The starting design was a 73-residue helical minibinder that rested its first and third helices against an inorganic diphosphatase from Comamonadaceae. All structures and binding effects described here were predicted by computation, and none is an experimental finding.

Target sequence: MSAMPTPPPLHRLALRDPDGAFRVVIEANQGSRNKLKYDTEHAMMELHLVLPLGVSFPYDFGFLPSTLGADGDPLDALVLMDESVPPGTVVPCRLVGVIEAEQTKKGKTERNDRFLLVATSSHRFRHCKDLPDVATDVLDEVEHFFEFYNKQKGVEFRPVGRHGRRKAEALLKAGEREAE

Starting binder sequence: GDDEDDEEKAWAFERLFAILQALAERNDLDAAALAAELQEIARDNPDPEEFMREGRRFIRELERDIRRRKRAQ

Predicted complex (target, then binder):
């Protein structure tokens, strides 16, 4: 009997599904105070931190599998969709843009971008194909949230630009992990 | 056009360099030397898709070198 195939861990899923949609693994839910983080060693979601009372995530957030960010973790993603899904859910998405940002901790500054995507199954956001289709209030909310979120951790988060799908795709393609 | 290709390569360079810089910092490598190698790869690959592929390959090879050095310690 051959050994049963081991399913890939979530962070090693192919970035795109067979239909060409980008996969996002959800870690934090809109309206939640809880930030979960995928533990690659134990293949489970772990509670990473709890936001102060009165503060919650404005949208679902997660990561893009098979990508590499400056901090060694997969690239971060924001997903617009009609209703939150349980953490650990893989959501097929289309890419609409990127919020470019820098993060400074203890005098060290690194890129810390947030890729903006829409669930392909969304009814509410089905018309969003590129950044101009997303209300500026949404982008403002995300930037203000992360400025506050990081400040609570002693980290400065500085948005430096907003760009549409074309630049977002180039940044994302350049950040894909290569197979060995 | 050519202007669009130059933009795409510049954007790809931003991402690839951010990765190289972080790897250099964590592993006590020369970030300026790695940046110079990435610049050479960009010059040698006018097509943005080819540049991205070669840049990612360079990062993979660097990661292998880092693992090899750690085993030798």
């Amino acid at each position: 009997m051959s050994a049963m195939p081991t399913p890939p861990p979530l962070h090693r899923l192919a970035l795109r599904d067979p239909d060409g949609a980008f996969r996002v693994v959800i870690e934090a839910n809109q309206g939640s105070r809880n930030k979960l983080k995928y533990d690659t060693e134990h293949a489970m979601m772990e509670l990473h931190l709890v936001l102060p009372l009165g503060v919650s995530f404005p949208y679902d957030f997660g990561f893009l599998p098979s990508t590499l960010g400056a901090d060694g973790d997969p690239l971060d993603a924001l997903v617009l969709m009609d209703e939150s899904v349980p953490p650990g859910t893989v959501v097929p998405c289309r890419l609409v843009g990127v919020i470019e940002a820098e993060q400074t901790k203890k005098g060290k500054t690194e890129r810390n971008d947030r890729f903006l995507l829409v669930a392909t199954s969304s009814h509410r956001f089905r018309h969003c194909k590129d950044l101009p289709d997303v209300a500026t209030d949404v982008l403002d909310e995300v930037e203000h949230f992360f400025e506050f979120y990081n400040k609570q951790k002693g980290v400065e988060f500085r948005p430096v630009g907003r760009h549409g799908r074309r630049k977002a795709e180039a940044l994302l393609k350049a950040g894909e992990r290569e197979a060995e | 056009g050519d202007d669009e290709d130059d933009e795409e390569k510049a954007w790809a360079f931003e991402r690839l360099f951010a990765i190289l810089q972080a790897l250099a910092e964590r592993n006590d490598l020369d970030a300026a030397a790695l940046a110079a190698e990435l610049q050479e790869i960009a010059r040698d690959n006018p097509d943005p898709e080819e540049f991205m592929r070669e840049g990612r390959r360079f990062i993979r090879e660097l990661e292998r070198d880092i693992r090899r050095r750690k085993r030798a310690q």

Binder helix 1 ran from target R166, past R111 and L171, to the loop around A70. Binder helix 3 lay along target K173 and the end of the chain. Each mutant was built on, and compared with, the best design so far, called the reference. Edited positions always belong to the binder.

The first mutant combined E4->R, E14->Q and R26->H. In helix 1, E4 had made a backbone hydrogen bond with target R166, E14 had formed salt bridges with target R111 and K167, and R26 had hydrogen-bonded to the backbone of target A70. Incorporating these edits was predicted to reduce affinity sharply. No reliable binding mode emerged. Removing acids beside a basic patch may have contributed, although no edit was isolated.

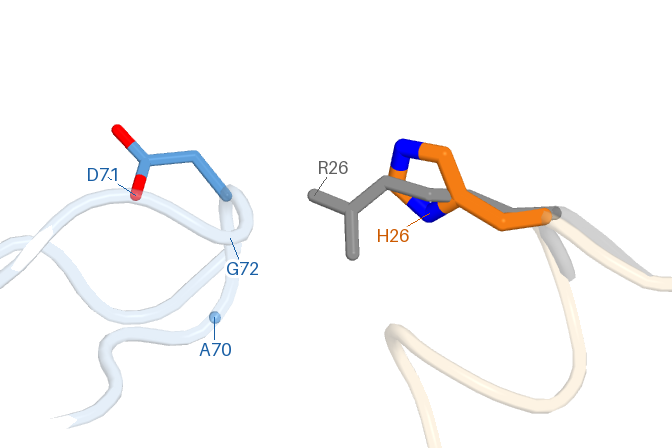
R26->H overlaid on the reference pose near target A70, D71 and G72, with the old side chain gray, the new one orange and target residues blue. Each close-up shows one of several predicted models, with close polar atoms joined by dashes; the text counts only contacts that most of the models share.

The next mutant carried I19->V, R26->A and R57->A. I19 had rested on target L68, R26 had held the loop at target A70 and D71, and R57 in helix 3 had grazed target E178. Put simply, this binder was predicted to stick much less tightly. It could not be placed with confidence, perhaps because the shorter side chains together left the loop unsupported.

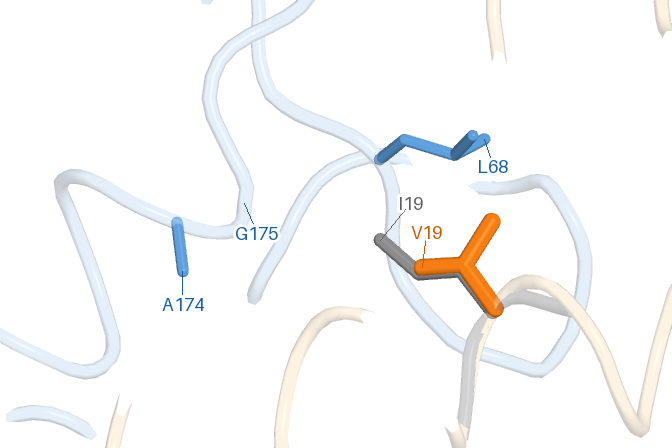
I19->V overlaid on the reference pose near target L68, A174 and G175.

W11->Y was then combined with E63->A and R67->N. W11 in helix 1 had lain across target R166, K167 and A170, while E63 and R67 in helix 3 had paired with target R177 and E180, respectively. With the reference as the baseline, predicted affinity fell steeply. The complex was too uncertain to separate the effect of a smaller ring from that of removing charges.

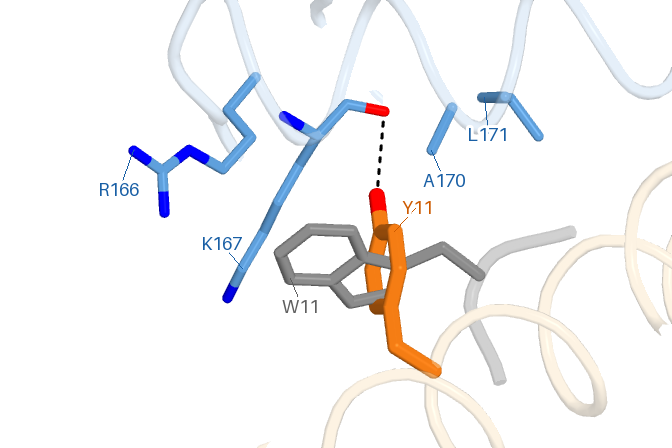
W11->Y beside target R166, K167, A170 and L171.

Another mutant joined I19->Q, R56->I and R57->Y. I19 had contacted target L68 and R57 had skimmed target E178, while R56 had bonded to the backbone of target K173 and paired with E178. These edits rendered the binder less potent in the prediction. The pose shifted: Q19 hydrogen-bonded to the backbone of target A174, I56 lay against target K173 and A174, and Y57 found no lasting partner. Binder W11 gained contacts with target E100 and L171, but E4 and E7 released target R166. The new contacts apparently did not repay the lost polar ones.

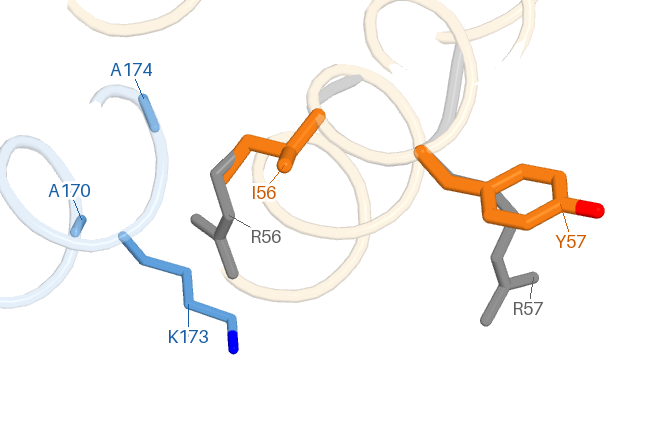
R56->I and R57->Y near target A170, K173 and A174, with the old binder overlaid on the new pose.

M52->I replaced a helix 3 methionine that had touched target A170 and K173. The computed call was that binding went up, and the mutant became the reference. I52 retained only K173, and binder R60 no longer rested on target E178, so the contacts did not explain the gain. A less flexible hydrophobic side chain may have cost less to immobilize.

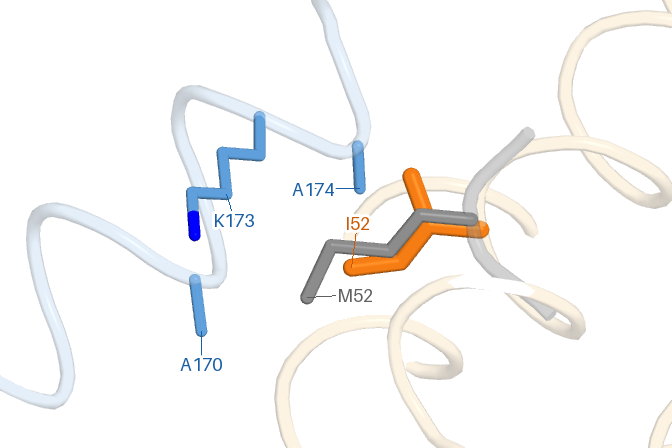
M52->I beside target A170, K173 and A174.

E8->S, A22->D and I59->M came together. A22 had sat against target A70, E8 had brushed target A170 and K173, and I59 had just reached target L68. Incorporating them was expected to reduce affinity greatly. No dependable pose was found. An aspartate near target D71 and E110 might have been repelled, but its share was unknown.

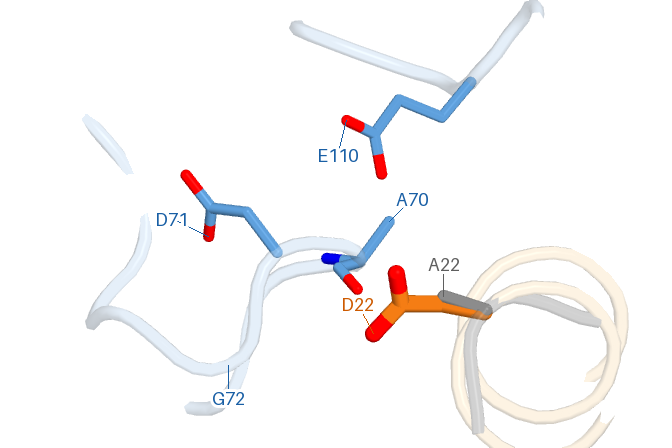
A22->D overlaid on the reference pose near target A70, D71, G72 and E110.

E49->D shortened a helix 3 acid that had formed a salt bridge with target K173. In the model, the binder stuck about as tightly as before, and the edit was not kept. D49 preserved the bridge, suggesting that the flexible lysine could accommodate either length.

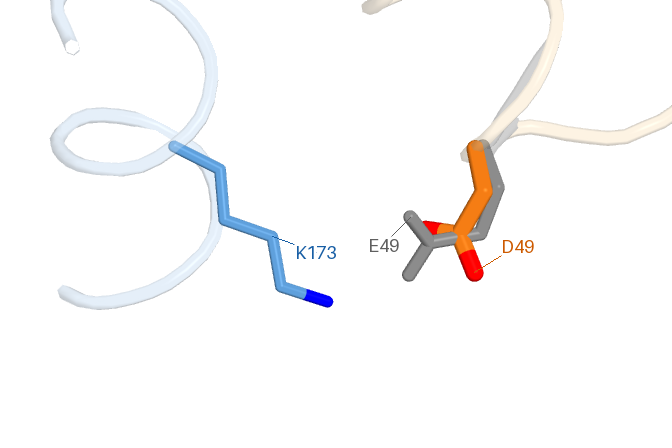
E49->D beside target K173.

W11->Y was next made alone, changing the ring that had covered target R166, K167 and A170. Against the reference, it lowered predicted affinity drastically. No trustworthy pose remained, so this edit could by itself have accounted for the earlier triple mutant containing it. Tyrosine probably covered the aliphatic parts of these residues less well than the broader indole.

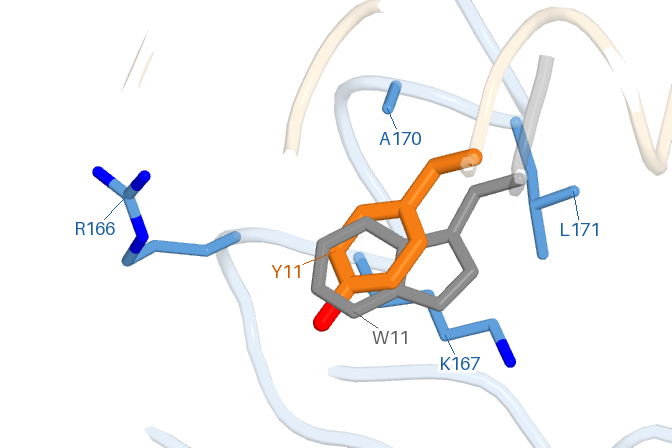
W11->Y on its own, near target R166, K167, A170 and L171.

E25->R reversed a helix 1 charge that had paired with target K108. It rendered the modelled binder neither clearly more nor less potent, and was not retained. R25 still touched K108 but paired with target E110, while binder R26 gained a hydrogen bond to the backbone of target D71. With both charges available nearby, one salt bridge seemingly substituted for another.

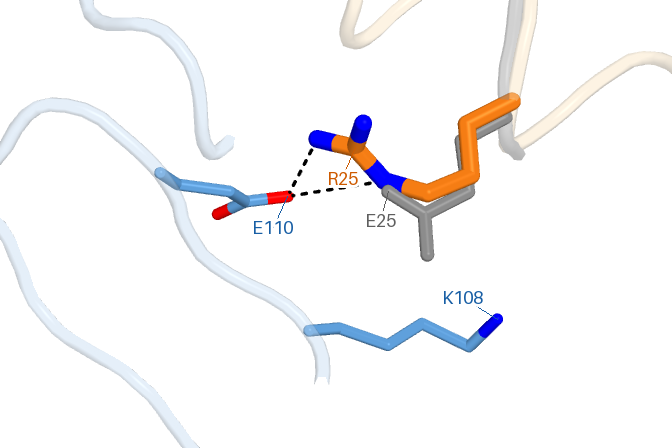
E25->R beside target K108 and E110.

A further mutant carried R26->Y, I59->M and E63->S. R26 had engaged target A70 and D71, I59 had lightly touched target L68, and E63 had paired with target R177. The predicted call was that binding went far down. The binder had no well-defined position, possibly because charged anchors on both helices were removed together.

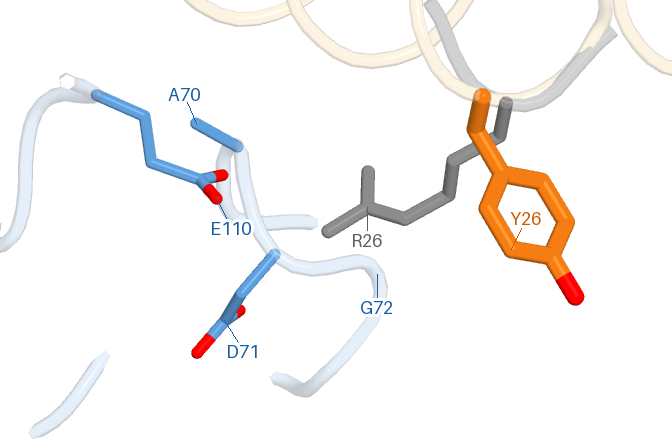
R26->Y beside target A70, D71, G72 and E110.

R15->M altered a helix 1 arginine that had paired with target D113 and lain against L171, A174 and G175, close to the like charge of target R111. Incorporating it was predicted to boost affinity greatly, and it was carried forward with I52. M15 nestled against target L75, L171 and A174. A neutral, flexible side chain probably suited this largely hydrophobic pocket, and relief from repulsion and charge burial may have outweighed the lost salt bridge.

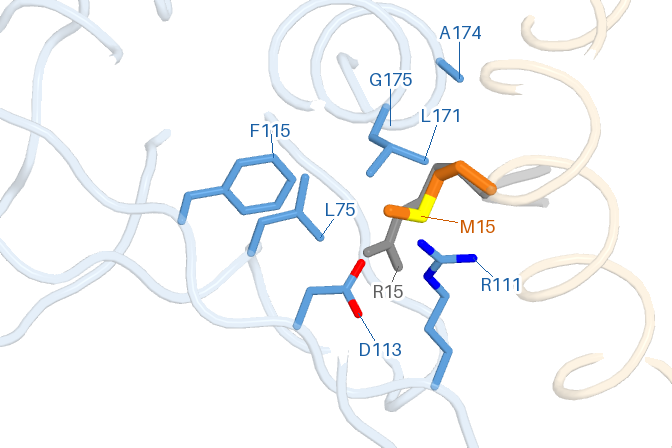
R15->M among target L75, R111, D113, F115, L171, A174 and G175.

E63->R reversed the helix 3 charge that had paired with target R177. Simply put, the binder was expected to hold on far less tightly. The pose moved, R63 had no stable partner, and binder I19 left target L68. Turning attraction to R177 into repulsion plausibly dislodged the helix.

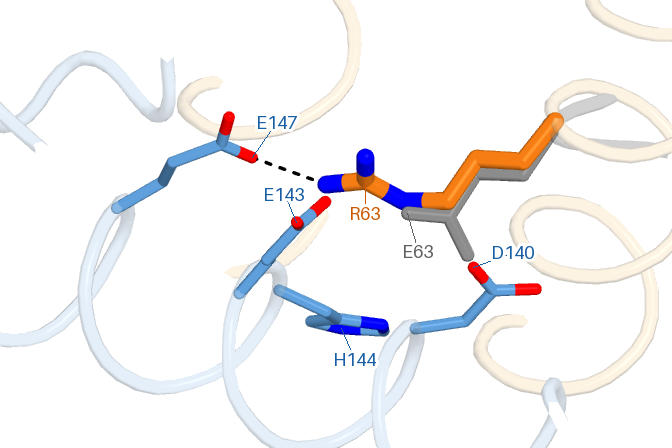
E63->R with target D140, E143, H144 and E147, the old binder overlaid on the new pose.

E14->L replaced the acid that had bridged target R111 and K167 while lying near target E100. Relative to the reference, computed affinity dropped heavily. L14 only grazed target R111 and L171. Binder W11 traded target R166 and A170 for H163 and L171, and binder E7 picked up target K167. The lost salt bridges evidently mattered more than any repulsion from E100, which could also bear on the earlier mutant containing Q14.

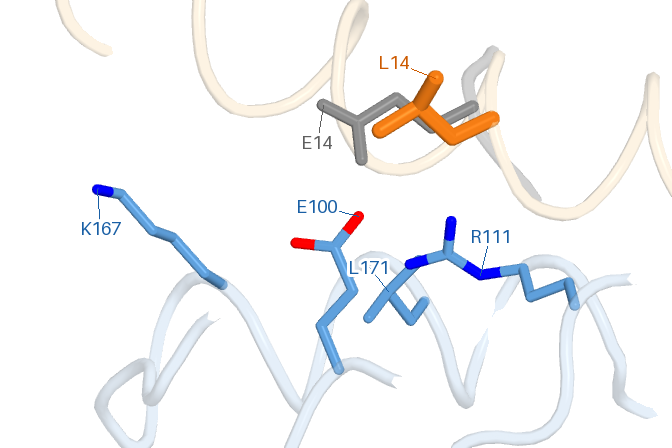
E14->L among target E100, R111, K167 and L171.

A12->G removed a helix 1 methyl group that had made only faint contact with target A170 and A174. It rendered the binder much less potent by prediction. No credible pose was obtained. Such light contacts hardly explained the loss, but glycine may have loosened the helix between binder W11 and M15.

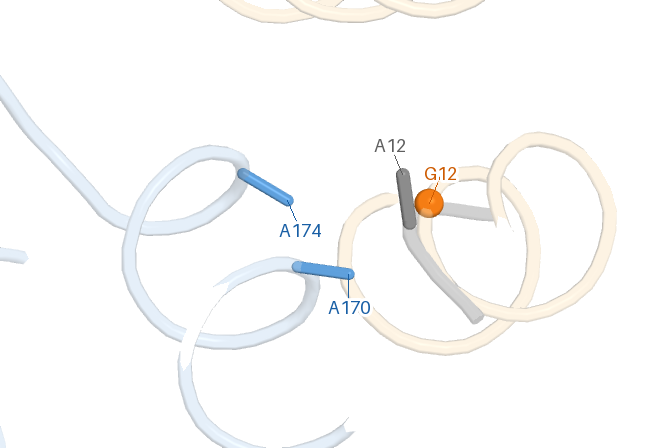
A12->G overlaid on the reference pose near target A170 and A174.

E8->N, A18->V and I19->A were made together in helix 1. In the current reference, E8 paired with target K173, A18 lay against target R111, and I19 met target L68. The modelled call was that binding went steeply down. The placement was unreliable, and a lost charge, crowding at position 18 or a gap at position 19 could each have contributed.

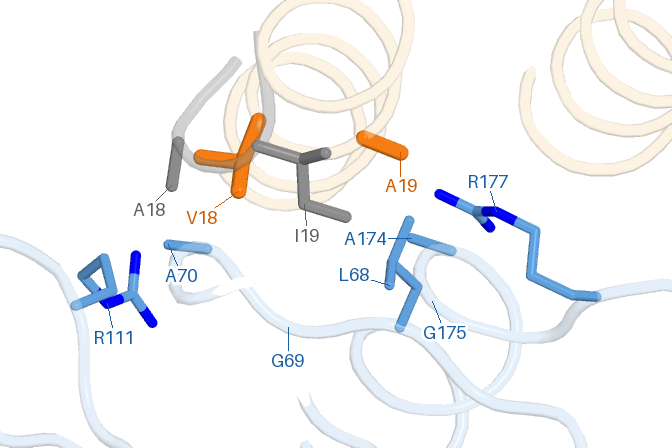
A18->V and I19->A near target L68, G69, A70, R111 and A174.

Another mutant combined A22->G, L23->Q and R53->K. A22 had rested on target A70, whereas L23 in helix 1 and R53 in helix 3 had made no persistent target contact. Incorporating the three was predicted to boost affinity, and the mutant became the reference. G22 only brushed target A70, Q23 grazed target L68, and K53 remained free. Binder I19 reached target G69 and E4 regained target R166, although R56 lost polar contacts with target K173 and E176. Helix 1 may have settled closer to the loop, but no single edit could be credited.

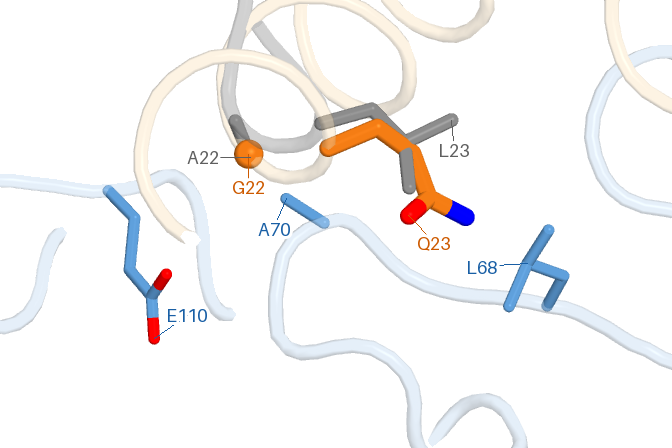
A22->G and L23->Q near target L68, A70 and E110.

E8->F replaced the helix 1 acid paired with target K173. In short, the binder was predicted to stick far less tightly. No convincing pose was found, presumably because a bulky, uncharged ring gave up the salt bridge and fitted poorly on this polar surface.

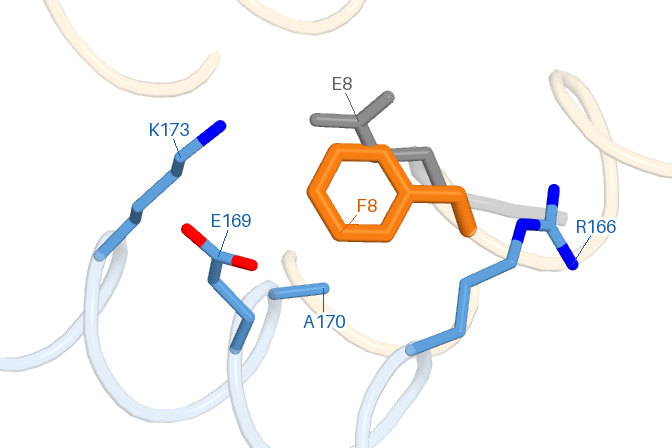
E8->F overlaid on the reference pose near target R166, E169, A170 and K173.

The best design overall carried R15->M, A22->G, L23->Q, M52->I and R53->K. Its interface was modelled with confidence, and its predicted binding was far stronger than that of the starting design.

Final binder sequence: GDDEDDEEKAWAFEMLFAILQGQAERNDLDAAALAAELQEIARDNPDPEEFIKEGRRFIRELERDIRRRKRAQ

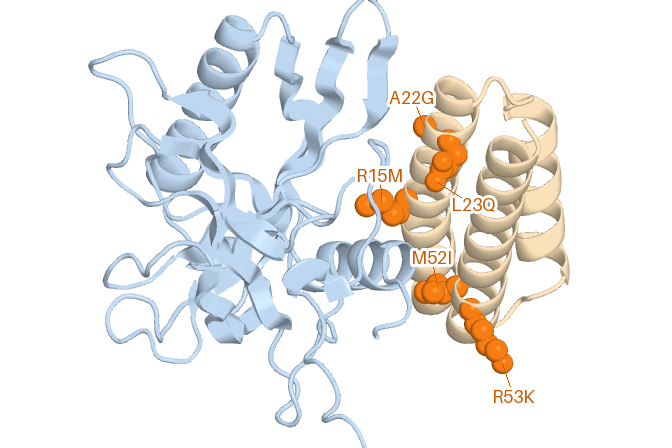
The final complex, with the target pale blue, the binder pale orange and side chains that differ from the start as orange spheres.

The predictions favored a hydrophobic center flanked by matched charges. On the binder, this meant methionine at position 15 against target L75, F115, L171 and A174, tryptophan at 11 across target R166, K167 and A170, and isoleucine at 52 against target K173. Acids were favored at binder positions 8, 14 and 63, facing target K173, the R111 and K167 pair, and R177, respectively. Binder I19, R26 and R56 also carried the interface, but were changed only in combination, so the case for keeping them was less direct, as was the case for G22, Q23 and K53. Position 49 tolerated either acid and position 25 either charge. The predictions argued against arginine at 15 or 63, tyrosine at 11, glycine at 12, and hydrophobic replacements for the acids at 8 and 14.